Mutations in a nanobody designed against a Bradyrhizobium MarR-family regulator

The target was a MarR-family transcriptional regulator from Bradyrhizobium, possibly a single domain of it, with the sequence: MSKKSTRLQSAEPTVPVDHQKILGLAVNTLGRNIVWSLSKRTARHGVLPGVYPIIAWLMQLPDSTQAELSRLVGIEQPTMAITLRRMERDGLIQRKPDPDHGRRSHVTLSAKGRKLSQVMRAAAHEVEKLATDGLSAAEVDQFFRLAGIMIQNLNIERYGRK

The starting nanobody, numbered sequentially rather than by an antibody scheme, was: QVQLQESGGGLVQPGGSLRLSCAASGDISSITTVGWYRQAPGHQRELVAVKVGKYLEFYTESVKGRFTISRDNARKMVYLQMNSLKPEDTAVYYCNARPNPWDDPDAIDRSYWGQGTQVTVSS

Predicted starting complex, target first:
């Protein structure tokens, strides 16, 4: 059954107002669509969706700890550890032990990881162009502002303080 | 191409506040990521706060709720407001700026650092 899929169109009022205004449903659907669109463009290069935000953050902050990456990406440390181990096995990152903290390691992109970041960057640019089609520059800027506020509010709850 | 100069450090009592400033000069049009790092004697430099673009801010756990990073592109300034200071915040604080890797992937290795400003929290 592939006609209008299930509540997503809302051409008729068959979906409660709460469904269309539930923040988590809207954000998660957007996120899944972005990941699908990125994967469409990067799959032939062997890039799994879980590595996108890690590579993106390592481009921005090239020498990050696992704990820092967990906070930046927004995933739990056990999941980050598994993902980083896989990335290291695949030659995408390098790890260096922290000389001051024996249990801490620093993560950097390898040469292979940097090359893959170029593929990912091109795909992300295309996806953002498609996703923001029909929006003004001001609307896109407002979206990033609002998202930043909401991320910070939930980071305060998740990581304490205030 | 980019030069950074911190100011605003000093001696302050526990519970006090300081505002660090970082003046940038040169061509900052390519800078997307700004941050503050700190280094206590005998320790590695550690991330304190980072701002990516206009709206994304992240803080190390020990300073959340107390520190706020901000950026004024028109004045070429980066700030760190530090409230409720504790003795463990004592360190040299460094301003950092990084170019946009979206424009040039080789920019991932370029980062600009200031000389640092001392913050000492002591009674």

All structures and binding effects were computed, not measured, and may be mistaken.

With Arg98→Phe in the binder's CDR3, predicted binding worsened sharply relative to the starting design, the initial reference. The arginine had rested against target Pro62. The mutant could not be placed reliably on the target, so contacts offered no explanation, although a rigid ring may have been a poor substitute for a flexible, charged side chain. The reference was unchanged.

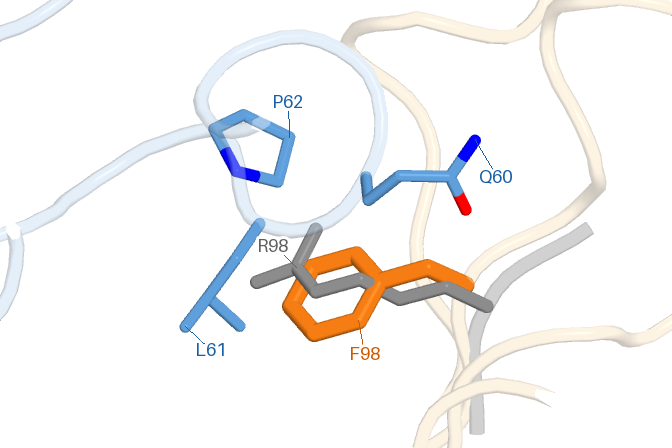
Arg98→Phe near target Gln60, Leu61 and Pro62, with the old side chain in gray, the new one in orange and target residues in blue. Each close-up shows one of several predicted models, with close polar atoms joined by dashes; the text counts only contacts that most of the models share.

Introduced into CDR3, Trp102→Phe/Asp109→Tyr was a predicted setback for binding. Binder Trp102 had touched target Arg121 and Ala124, with a backbone hydrogen bond to Arg121. The phenylalanine lay against target Ala56, Met59 and Arg121, and its backbone bonded to His125. At binder position 109, a salt bridge to target Arg114 gave way to a hydrogen bond and packing with the same residue. Either the smaller ring or the lost charge pair could have been responsible, and neither mutation was kept.

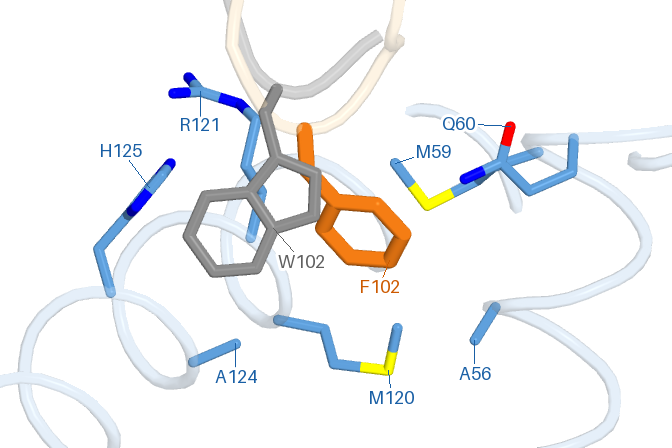
Trp102→Phe with surrounding target residues, including Ala56, Met59, Arg121, Ala124 and His125.

As far as binding the target went, Thr32→Phe/Asp103→Lys was predicted to be beneficial. In CDR1, the threonine had only grazed target Gln60, whereas the larger phenylalanine settled against it. In CDR3, the aspartate had lacked a stable partner, whereas the lysine formed a backbone hydrogen bond to target Arg121. Better coverage of Gln60 and removal of an acid from the loop were both plausible contributors, but this candidate could not separate them. It became the reference.

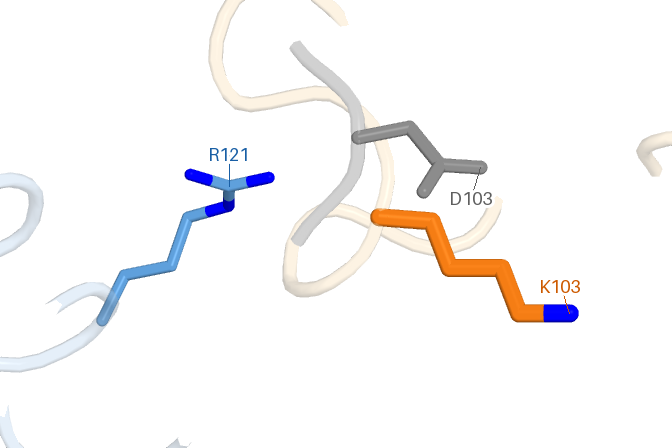
Asp103→Lys beside target Arg121.

Modelled binding improved with Pro101→Ala in CDR3. The alanine retained the proline's contacts with target Met59 and Gln60 and added a backbone hydrogen bond to Gln60. Binder Arg98 also gained a bond to the Gln60 backbone, while binder Trp102 left target Arg121 and Ala124 to lie against Trp57 and bond to the Ala56 backbone. Proline restricts the main chain and has no amide hydrogen to donate, so replacing it probably let the loop fit this helix more closely. The mutation was carried forward.

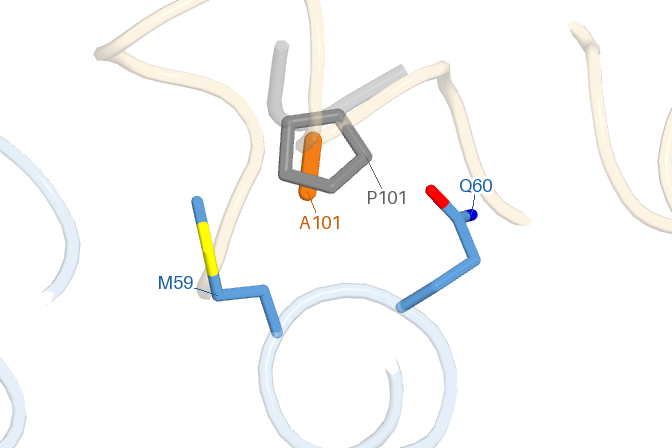
Pro101→Ala beside target Met59 and Gln60.

In CDR2, Glu57→Ile was a computed improvement for binding. The glutamate had scarcely reached target Gln152, and the isoleucine made no persistent contact. Elsewhere, binder Glu61 came to rest against target Arg71, while binder Ala101 lost its packing with target Gln60 and binder Lys103 lost a salt bridge to target Glu128. These changes did not clearly explain the gain, which may have been an indirect effect on the loop. This candidate became the reference.

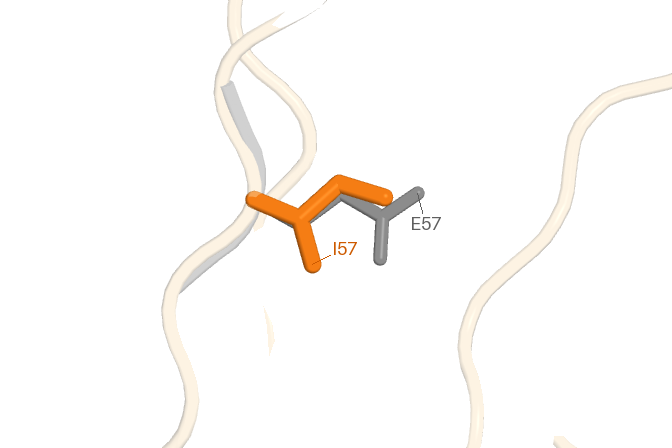
Glu57→Ile, with no target residue near enough to be drawn.

For binding, Tyr55→Asp in CDR2 was predicted to be strongly detrimental. The tyrosine had hydrogen-bonded to target Asp141 and lain across Asp141, Phe144 and Arg145; the aspartate touched only Arg145 and Gly148. Binder Lys54 lost its salt bridge to target Asp141, and binder Phe58 shifted from target Trp57 toward Glu68 and Arg71. A short side chain probably could not cover the same helical surface, and its charge may also have clashed with Asp141. Tyrosine was retained.

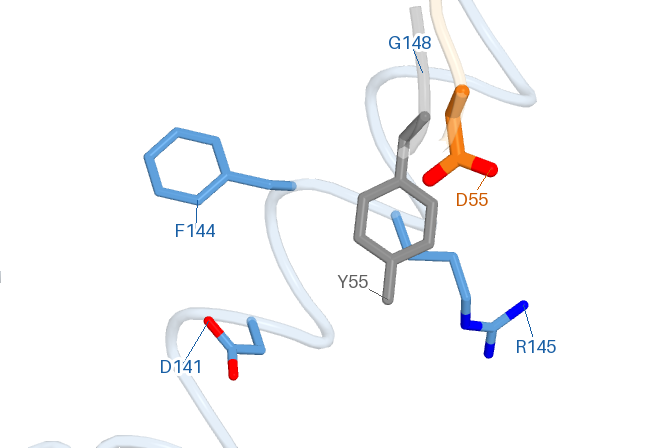
Tyr55→Asp with target Asp141, Phe144, Arg145 and Gly148.

Predicted binding worsened with Phe58→Ala, also in CDR2. The phenylalanine had nestled against target Trp57 and Leu72, whereas the alanine made only marginal contact with Leu72. A methyl group presumably left much of this hydrophobic patch uncovered. The reference stood.

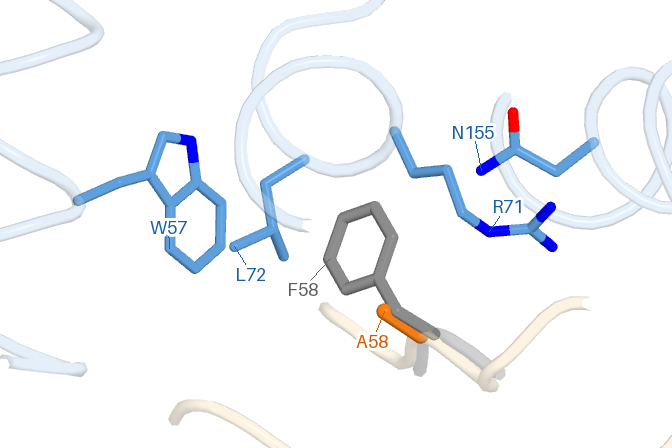
Phe58→Ala with target Trp57, Arg71, Leu72 and Asn155.

Introduced into CDR1 and CDR3, Phe32→His/Asn100→Leu was a setback for modelled binding. The histidine only brushed target Gln60, which the phenylalanine had covered, and the leucine remained as peripheral to Gln60 as the asparagine had been. Binder Trp102 moved back toward target Arg121, giving up its bond to the Ala56 backbone and its packing with Trp57 and Gln60. The loss may have reflected a looser fit around Gln60, but it could not be assigned to one mutation. Both were discarded.

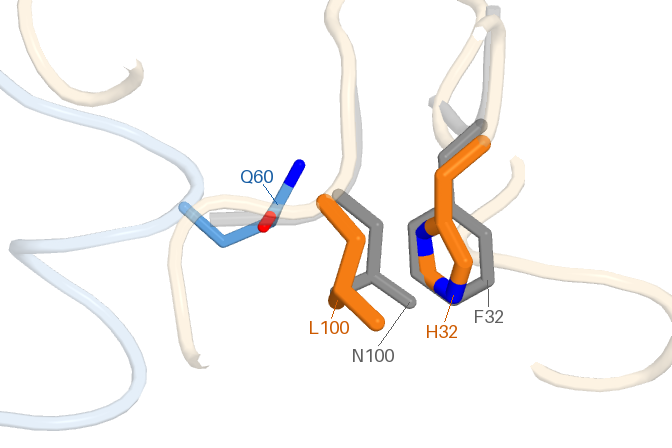
Phe32→His/Asn100→Leu around target Gln60.

As far as binding went, the reversion Phe32→Thr was computed to be detrimental. The threonine again hardly reached target Gln60. Binder Ala101 lost its backbone hydrogen bond to that residue, and binder Trp102 withdrew from target Trp57 and Met59 toward Arg121. This single mutation showed that Phe32 itself contributed in the reference, perhaps by covering Gln60 and helping to keep CDR3 seated beside it. Phenylalanine was kept.

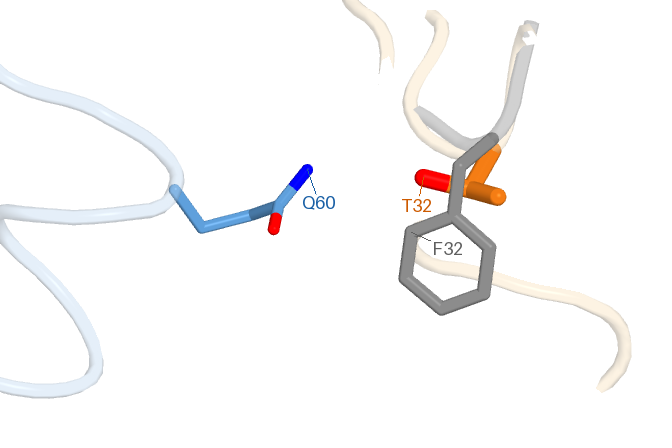
Phe32→Thr beside target Gln60.

With Phe58→Glu, predicted binding deteriorated markedly. The glutamate still touched target Leu72 and formed a hydrogen bond to Asn155, but did not reproduce the ring's contact with Trp57. Binder Tyr59 lost its backbone bond to target Arg71, and binder Lys64 came near that like-charged arginine. As with alanine, the missing aromatic contact was a likely cause, here possibly compounded by a charge at a hydrophobic patch. The mutation was not adopted.

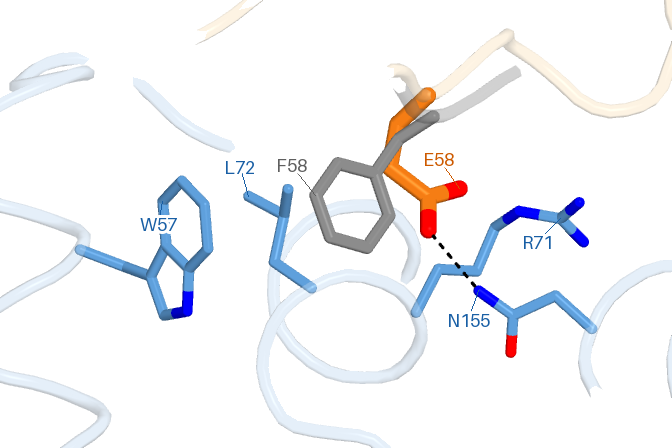
Phe58→Glu with target Trp57, Arg71, Leu72 and Asn155.

Placed in CDR2, Lys54→Glu was an expected setback for binding. The lysine had formed a salt bridge with target Asp141, whereas the glutamate found no lasting partner. Neighboring binder Tyr55 also lost its hydrogen bond and packing with Asp141. Charge reversal probably turned attraction into repulsion and loosened this part of the loop, and new contacts from binder Phe58 and Lys64 did not compensate. Lysine was retained.

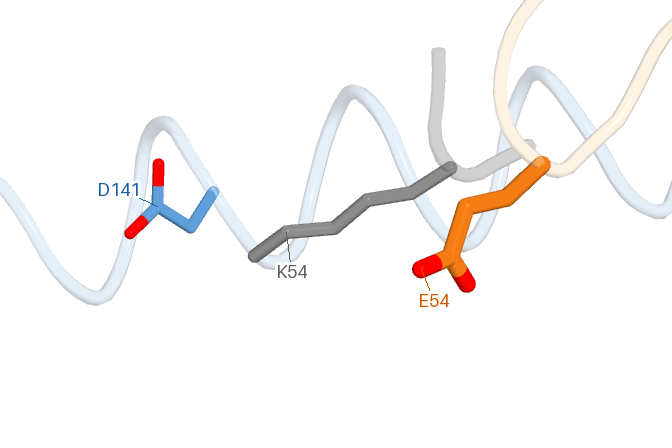
Lys54→Glu near target Asp141.

For binding the target, Thr33→Pro/Asn100→His was highly detrimental in the prediction. In CDR1, the proline kept contact with target Gln60 and reached Leu61, but lacked the threonine's hydrogen bond to Gln60. In CDR3, the histidine bonded to Gln60, which the asparagine had only skimmed. Farther away, binder Lys54 and Tyr55 lost their polar links to target Asp141, and Tyr55 picked up Gly148 and Ile149. The binder appeared to have shifted on the target, although which mutation moved it was unresolved. The reference was unchanged.

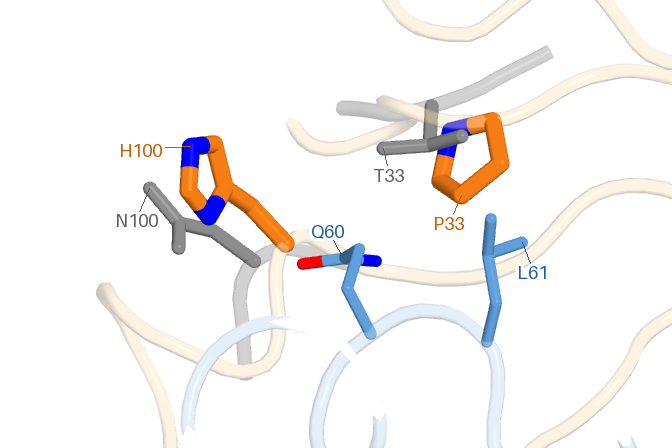
Thr33→Pro/Asn100→His with target Gln60 and Leu61.

Computed binding worsened greatly with Trp102→Gln. The CDR3 tryptophan had spanned target Ala56, Trp57, Met59 and Gln60 and hydrogen-bonded to the Ala56 backbone. The glutamine kept only the Met59 contact and made a backbone bond to target Arg121, while binder Pro99 and Ala101 lost their backbone bonds to target Gln60. The indole's broad surface and hydrogen-bond donor seemed to anchor the loop in a way that a slender amide could not. Tryptophan stayed.

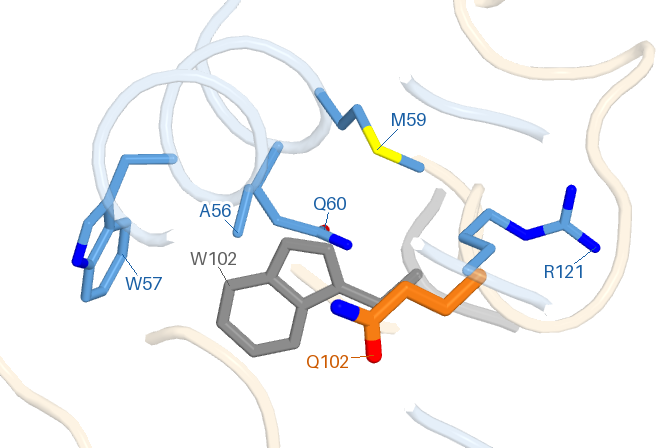
Trp102→Gln with target Ala56, Trp57, Met59, Gln60 and Arg121.

Introduced at the same position, Trp102→Asp was a major predicted setback for binding. The aspartate abandoned the tryptophan's site and instead lay against target Arg121, forming a salt bridge. The backbone bonds from binder Pro99 and Ala101 to target Gln60 again disappeared. The new charge pair was apparently a poor exchange for the large ring and the loop arrangement it supported. The candidate was set aside.

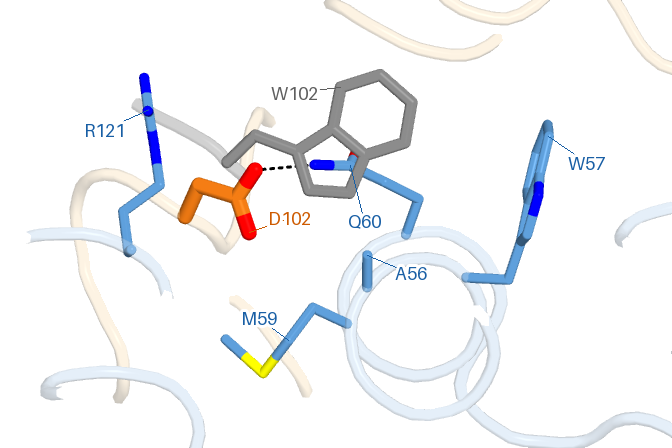
Trp102→Asp with target Ala56, Trp57, Met59, Gln60 and Arg121.

As far as modelled binding went, Tyr55→Asn was strongly detrimental. The asparagine touched target Gly148 and bonded to the Arg145 backbone, but lacked the tyrosine's contacts with Asp141 and Phe144. Binder Lys54 lost its salt bridge to target Asp141, and framework Gln44 and Leu47 lost packing with target Asp98 and Glu68, respectively. Because neutral asparagine fared poorly, as aspartate had, loss of the tyrosine's ring and reach was a likelier explanation than charge alone. The mutation was discarded.

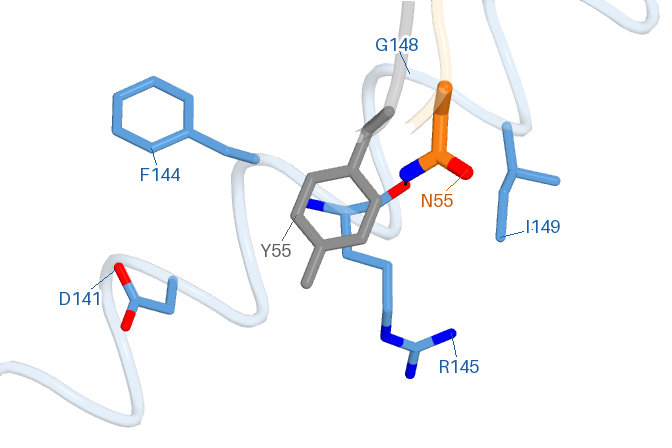
Tyr55→Asn with target Asp141, Phe144, Arg145, Gly148 and Ile149.

The best design overall carried Thr32→Phe/Glu57→Ile/Pro101→Ala/Asp103→Lys. It had a confidently modelled interface and was predicted to bind far better than the starting nanobody. Its sequence was: QVQLQESGGGLVQPGGSLRLSCAASGDISSIFTVGWYRQAPGHQRELVAVKVGKYLIFYTESVKGRFTISRDNARKMVYLQMNSLKPEDTAVYYCNARPNAWKDPDAIDRSYWGQGTQVTVSS

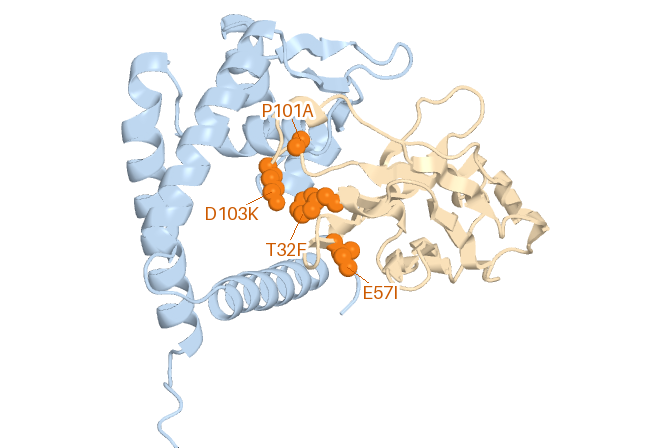
The final complex, with the target in pale blue, the binder in pale orange and side chains that differ from the start as orange spheres.

Overall, the predictions favored large aromatic side chains on the target's helical surfaces: binder Trp102 across target Ala56, Trp57, Met59 and Gln60, binder Phe58 against target Trp57 and Leu72, binder Tyr55 along target Asp141, Phe144 and Arg145, and binder Phe32 on target Gln60. They also favored a positive charge at binder position 54 opposite target Asp141, arginine over phenylalanine at binder position 98, and alanine over proline at 101, where the backbone bonded to target Gln60. Isoleucine was preferred at binder position 57 for no clear contact-based reason. Binder Thr33, bonded to target Gln60, binder Asp109, paired with target Arg114, and binder Lys103 were present in the best design but were never varied alone. The changes to avoid, according to the predictions, were small or polar replacements for the aromatic anchors, even those offering a new hydrogen bond or salt bridge, and acidic side chains facing target Asp141.